# Nanobody substitutions against an ApaG domain

The target was an ApaG domain from Verrucomicrobiota: MAGVIREFDGLRVKVDDVIYMPSLDAPPDKPHPFVYFISIHNDSPQPVTIRGRKWVVREDAGEVTVVEGDGIVGQTPVIEPGGHFSYNSYHVIACGASATGAFFGETGAGDWFYTRIPEFRLDVPNWA

The starting nanobody, numbered sequentially along the chain: EVQLVESGGGLVQPGGSLTLSCAASGSIFSFNTMAWYRQAPGKKRELVAGITSLGSTNYADSVKGRFTISRDNAKNSVYLQMNSLRAEDTAVYYCAVEDVQGNEYKHWGQGTLVTVSS

In silico complex, binder last:
């Protein structure tokens, strides 16, 4: 169903933590990795499958990086009613930034949806 | 560099069980999502099971209820308990470190062969 994708308010997306982790490998032009932790809770009565994600990372200096693709952490998890899926990944940035995004998926009935990821900051520590 | 070494494959009868192990070396095992994939001759490699650093799991429909993925971060290891094995489970099983958002990366082990004789 390639037509209408609607926001699905049956999922509750939480950004559980964001950690500056300079020990991770990062490219020279974006040397500051941040590990983020997310839980996706299914408060709806039907199973949902997470099929993809889109991230928008806005550097305070103005550069915008878009990350999108199939799956999350290489997978398309099915989240049963009342269940959850918790994972972590990371973004690399050049200077302070904000991150926002959405997950895309389909319900057990085959309806496509998106659900928003709450915005969070990526604040490089002054000692870095 | 992440290096992955699978073990535990072998020949088993239908209905039998095996435990696969994957020992990981290199940087940040405790923050990576790990997975098992399999590839039967002439077929595409397919996801079997995945486990996030936070313990959330995902299973292919064909193995759900029969296979269990687990991890031990202190030993940098991931395991696949395979029960009620069937002939269609015959494949080379690969351990993988999954994609990390923002940086496309996936690293595979050499594989371990599981043969289920019918």
């Amino acid at each position: 169903m390639a037509g209408v994708i609607r926001e699905f308010d049956g999922l509750r997306v939480k950004v559980d933590d964001v950690i500056y982790m300079p020990s991770l490998d990062a490219p020279p032009d974006k040397p500051h990795p941040f590990v983020y932790f997310i839980s996706i809770h299914n408060d709806s009565p039907q199973p949902v499958t997470i099929r993809g994600r889109k991230w928008v990372v806005r550097e305070d200096a103005g550069e915008v990086t878009v990350v999108e693709g199939d799956g999350i952490v290489g997978q398309t998890p099915v989240i049963e009613p009342g269940g959850h899926f918790s994972y972590n990944s990371y973004h690399v940035i050049a200077c302070g930034a904000s991150a926002t995004g959405a997950f895309f998926g389909e319900t057990g009935a085959g309806d496509w949806f998106y659900t928003r990821i709450p915005e969070f900051r990526l604040d490089v520590p002054n000692w870095a | 560099e992440v290096q992955l070494v699978e073990s535990g494959g072998g020949l088993v009868q239908p209905g039998g069980s095996l435990t696969l192990s994957c020992a990981a070396s290199g940087s940040i095992f405790s923050f990576n999502t790990m997975a098992w994939y399999r590839q039967a001759p002439g077929k595409k490699r397919e996801l079997v099971a995945g486990i996030t650093s936070l313990g959330s799991t995902n299973y292919a429909d064909s193995v759900k209820g029969r296979f269990t993925i687990s991890r031990d971060n202190a030993k940098n290891s991931v395991y696949l308990q395979m029960n009620s094995l069937r002939a269609e489970d015959t494949a080379v099983y690969y351990c993988a470190v999954e994609d990390v958002q923002g940086n496309e990366y996936k690293h595979w082990g050499q594989g371990t062969l599981v043969t289920v004789s019918s």

Every complex here was modelled, so structures and binding outcomes alike are predictions rather than measurements.

## The CDR2 and CDR3 contact patches

The first mutant, Leu54Gly, removed a CDR2 side chain that lay against target Phe37, Ser86 and Tyr87. With glycine swapped in, the nanobody ended up a far weaker predicted binder. It could not be placed reliably on the target, probably because nothing remained to cover that aromatic patch.

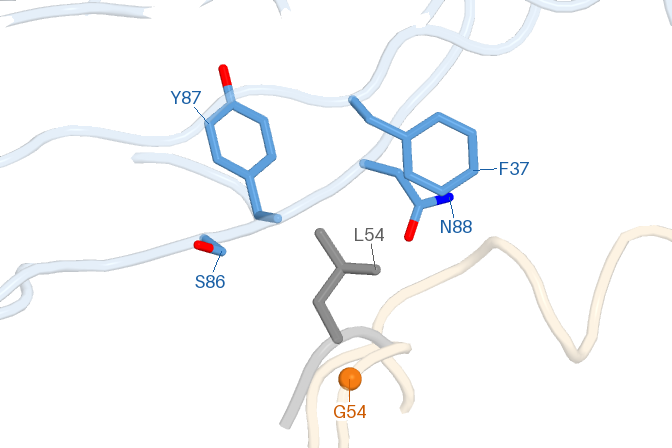
Leu54Gly, with the old side chain in gray, the new residue in orange, and target Phe37, Ser86, Tyr87 and Asn88 in blue. Throughout, dashed lines are the polar contacts of just the one model drawn; the text counts only contacts that most of the models share.

Val100Leu lengthened a CDR3 residue that rested on target Tyr90. The predicted effect on binding was favorable. Leu100 kept that contact, reached target Leu24 and hydrogen-bonded through its backbone to target Ser89, so the longer hydrophobic side chain seemed to fill the space better. This mutant became the parent sequence.

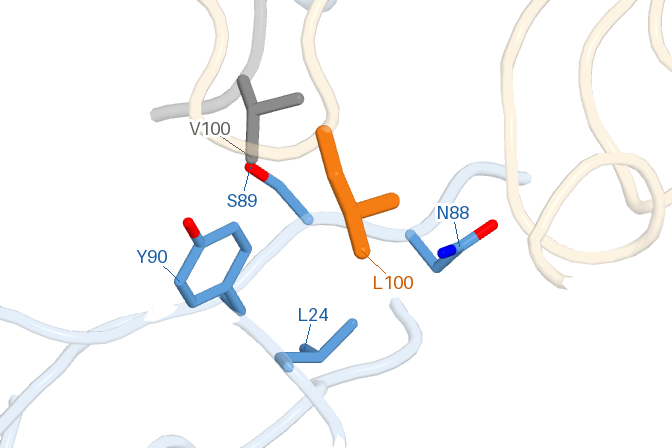
Val100Leu beside target Leu24, Asn88, Ser89 and Tyr90.

Ser56Asp put a charge where serine touched target Phe85 and Ser86 and hydrogen-bonded to the latter's backbone. The variant was expected to bind about as well as the parent sequence, and was not kept. Aspartate preserved those contacts and added another hydrogen bond to Ser86, a gain perhaps offset by the cost of desolvating a carboxylate.

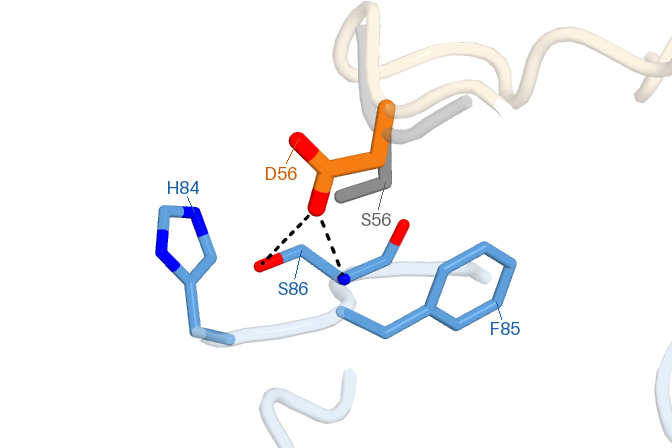
Ser56Asp beside target His84, Phe85 and Ser86.

Ser53Gly replaced a CDR2 serine that hydrogen-bonded to target Asn88. In this variant, predicted recognition was poorer than in the parent sequence. Gly53 only grazed Asn88. Nanobody Phe29 picked up target Leu24, and nanobody Phe31 picked up target Val35 and Asn88, but these contacts apparently did not make up for the missing hydrogen bond.

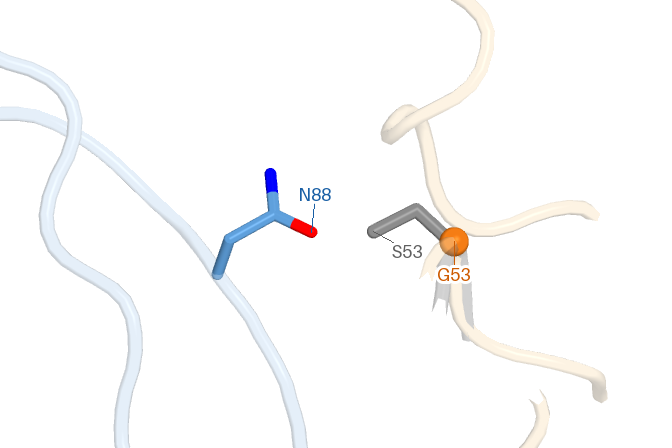
Ser53Gly beside target Asn88.

Asn58Asp exchanged an amide for a carboxylate at a CDR2 position against target Pro77. The swap left the nanobody with much the same predicted binding, and the parent sequence stayed as it was. Asp58 touched target Gln75 as well as Pro77, suggesting that the site accepted a charge when the shape was conserved.

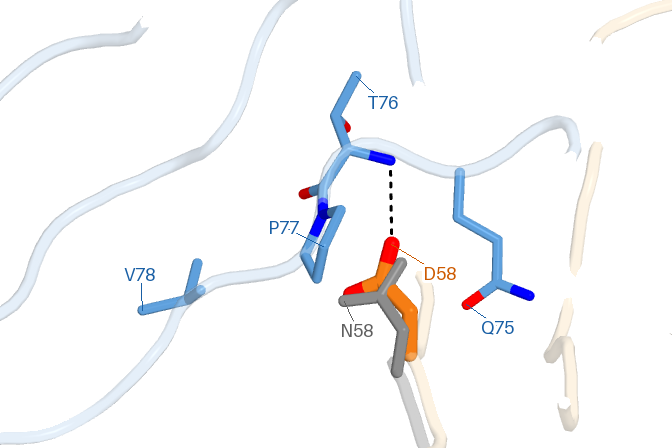
Asn58Asp beside target Gln75, Thr76, Pro77 and Val78.

Asn58His put a ring at that same contact with target Pro77. The computed effect was strongly unfavorable, and no dependable binding arrangement emerged. Since the similarly sized aspartate had been tolerated, the bulk or shape of the imidazole was the likely problem.

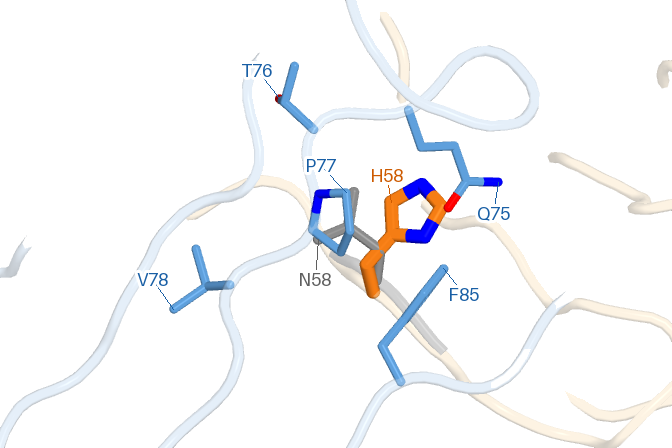
Asn58His laid onto the parent sequence's pose, with target Gln75, Pro77, Val78 and Phe85.

Ser56Gly stripped the side chain from the serine next to target Phe85 and Ser86. This variant was predicted to bind far worse than the parent sequence, and its position on the target was uncertain. Serine and aspartate had both offered a small polar group to that strand, whereas glycine offered none and may also have loosened CDR2.

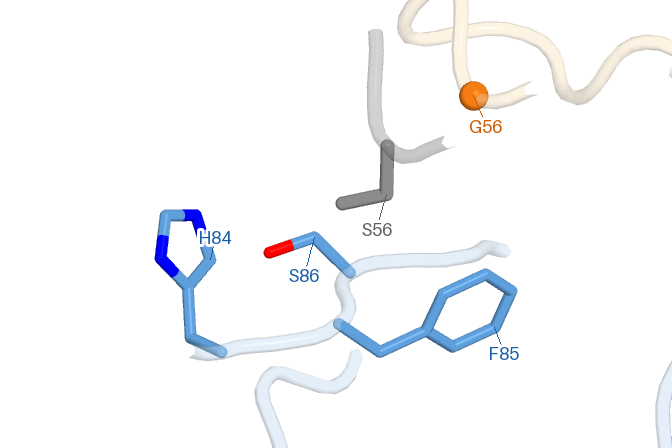
Ser56Gly beside target His84, Phe85 and Ser86.

Leu54Glu substituted an acid for the leucine on target Phe37, Ser86 and Tyr87. Modelled recognition was far poorer than in the parent sequence, with no trustworthy pose. Taken with the glycine result, this suggested that the aromatic patch needed a side chain that was both sizeable and nonpolar.

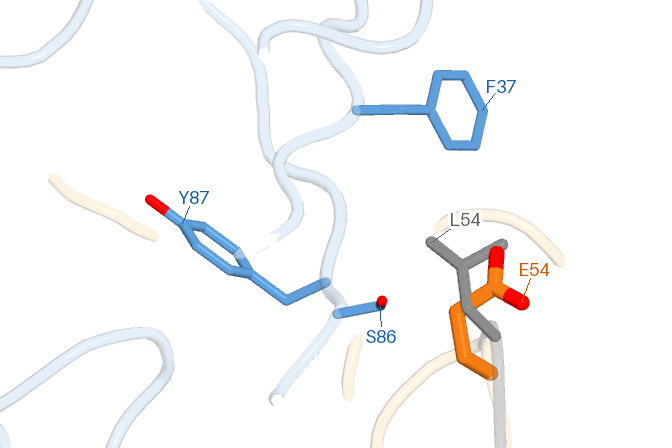
Leu54Glu beside target Phe37, Ser86 and Tyr87.

## Around target Gln75 and the Asn88 to Tyr90 strand

Ala35Tyr enlarged a CDR1 residue that only brushed target Gln75. With tyrosine swapped in, the nanobody came out a much weaker predicted binder. The complex was too uncertain for contacts to be read, but the large ring may have crowded the target loop or the nanobody's own neighboring residues.

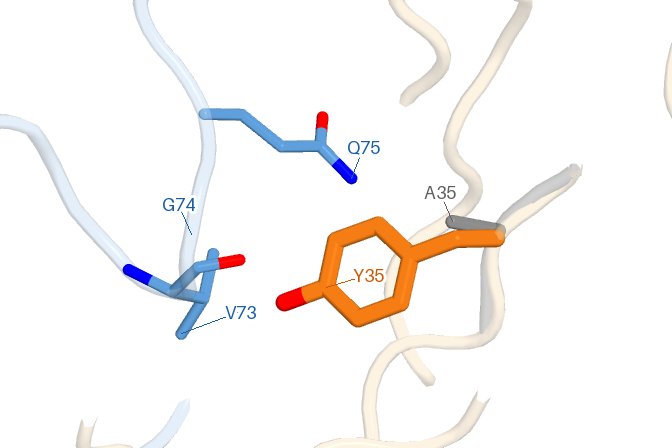
Ala35Tyr laid onto the parent sequence's pose, with target Val73, Gly74 and Gln75.

Ser53Lys placed a long, charged side chain where serine hydrogen-bonded to target Asn88. The predicted effect on binding was severely unfavorable, and the model found no convincing placement. Glycine had lacked the hydroxyl, and lysine was probably too long to reproduce its close-range bond.

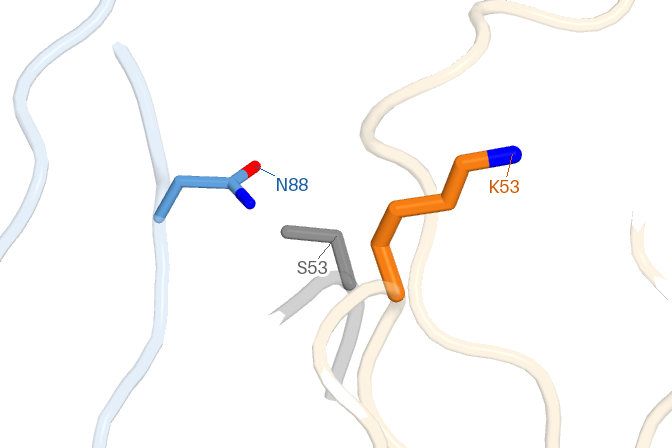
Ser53Lys beside target Asn88.

Gln101Ala shortened a CDR3 residue that leaned on target Tyr90. The variant was expected to bind much worse than the parent sequence. Ala101 still touched Tyr90 and also met target Tyr36, so the contacts alone did not explain the drop.

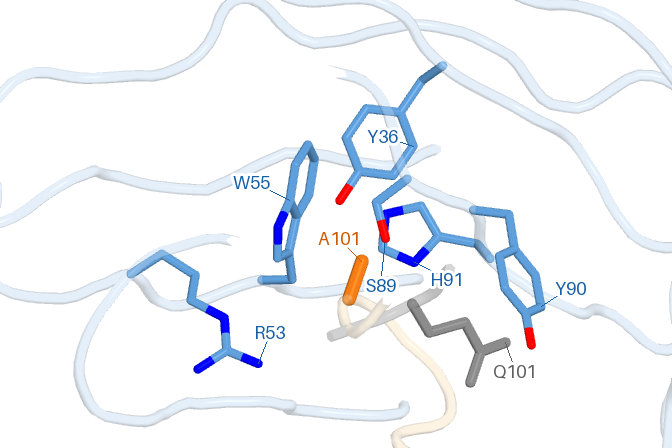
Gln101Ala with the previous nanobody laid onto the new pose, near target Tyr36, Arg53, Ser89 and Tyr90.

Met34Ile changed a CDR1 residue in marginal contact with target Gln75. Predicted recognition was about equal to that of the parent sequence, which retained methionine. Ile34 made no consistent target contact, although the backbone of nanobody Gln101 gained a hydrogen bond to target Arg53. Position 34 probably contributed little directly.

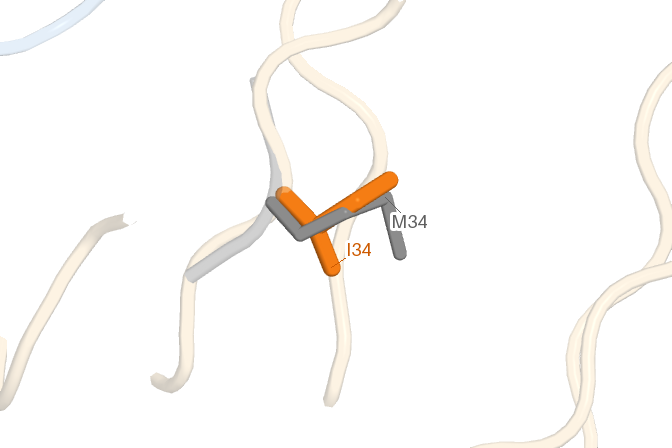
Met34Ile, with no target residue close enough to be drawn.

## CDR1 and the target's Asp70 to Val78 stretch

Phe31Leu replaced a CDR1 aromatic that sat on target Met21 and Phe37, its backbone hydrogen-bonded to target Asn88. This swap made the nanobody a stronger predicted binder. Leu31 gave up Phe37 but kept the other contacts. Elsewhere, framework Leu47 met target Gln75, and nanobody Asn58 hydrogen-bonded to Gln75 and the backbone of target Val78. The smaller side chain may have let the nanobody settle more snugly. Phe31Leu joined Val100Leu in the parent sequence.

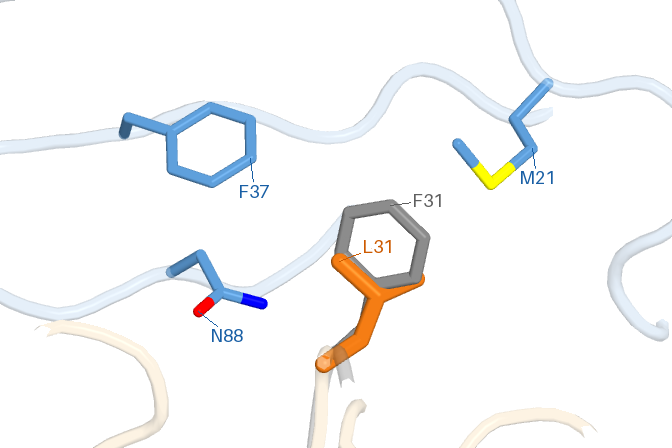
Phe31Leu beside target Met21, Phe37 and Asn88.

Gly50Ala added a methyl group at a CDR2 position that scarcely reached target Gln75. The computed effect on binding was unfavorable. Ala50 pressed against Gln75, but nanobody Leu47 and Tyr105 lost their contact and hydrogen bond, respectively, with that residue. Nanobody Asn103 also lost its bond to the backbone of target Gly74. The methyl probably occupied space that this target loop needed.

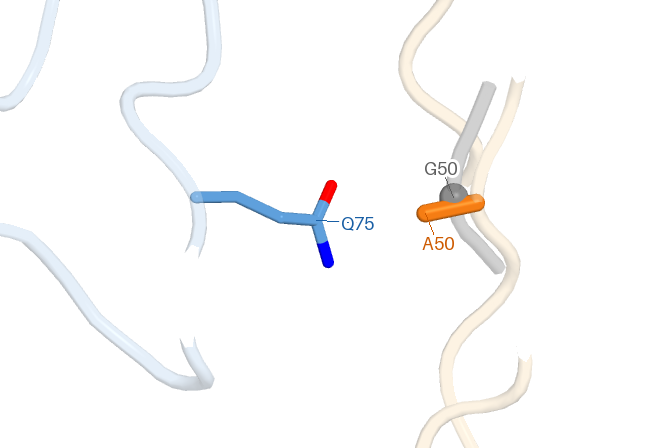
Gly50Ala beside target Gln75.

## Along CDR3

Gln101Phe put an aromatic ring where glutamine lay against target Tyr90. The variant was predicted to bind worse than the parent sequence. Phe101 kept Tyr90, and its backbone hydrogen-bonded to target Arg53 and Ser89. However, nanobody Asn58 lost its bonds to target Gln75 and Val78, as did nanobody Asn103 to target Asp70. With alanine also disfavored, glutamine's length and polarity may have helped seat the wider interface.

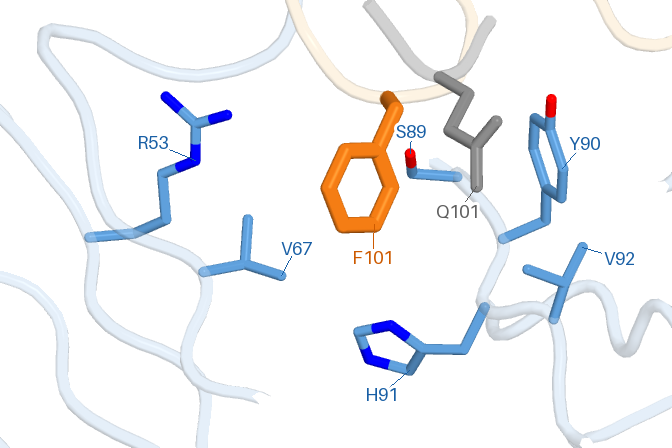
Gln101Phe beside target Arg53, Ser89, Tyr90 and Val92.

Tyr105Phe removed the hydroxyl from a residue that touched target Gly74 and hydrogen-bonded to target Gln75 and the Val73 backbone. Modelled recognition roughly matched that of the parent sequence, so tyrosine stayed. Phe105 lay against Gly74 and Gln75 without those bonds, while nanobody Leu47 and Asn103 lost their packing against Gln75 and Val73, respectively. The ring seemed to matter more than its hydroxyl.

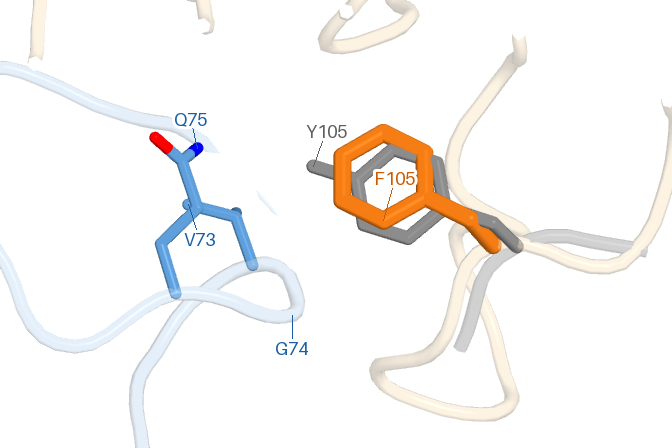
Tyr105Phe beside target Val73, Gly74 and Gln75.

## The whole interface

The best design was Phe31Leu/Val100Leu, predicted to bind far better than the starting nanobody: EVQLVESGGGLVQPGGSLTLSCAASGSIFSLNTMAWYRQAPGKKRELVAGITSLGSTNYADSVKGRFTISRDNAKNSVYLQMNSLRAEDTAVYYCAVEDLQGNEYKHWGQGTLVTVSS

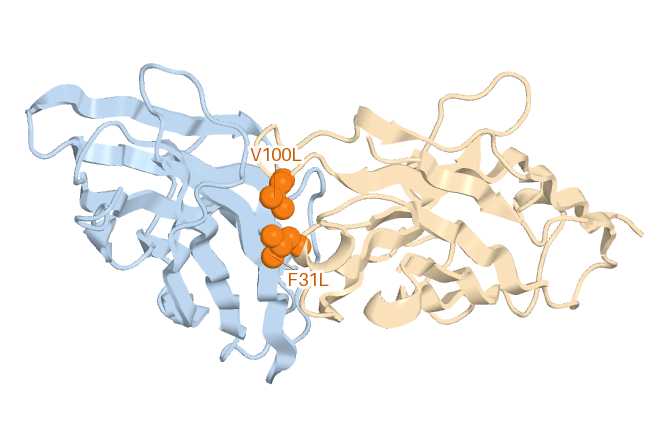
The final complex, with the target in pale blue, the nanobody in pale orange, and the Phe31Leu/Val100Leu side chains as orange spheres.

The predictions favored leucine at the nanobody's main hydrophobic contacts: position 54 on target Phe37 and Tyr87, position 100 on target Tyr90, and position 31 on target Met21. Along the target's strand they favored small polar partners, with nanobody Ser53 facing Asn88 and serine or aspartate at 56 facing Ser86. Nanobody position 58 suited asparagine or aspartate, 101 preferred glutamine to alanine or phenylalanine, and 105 accepted tyrosine or phenylalanine.

They disfavored glycine at nanobody positions 53, 54 and 56, lysine at 53 and glutamate at 54. They also disfavored added bulk around target Gln75, where the models did better without histidine at nanobody position 58 and with Ala35 and Gly50 left small.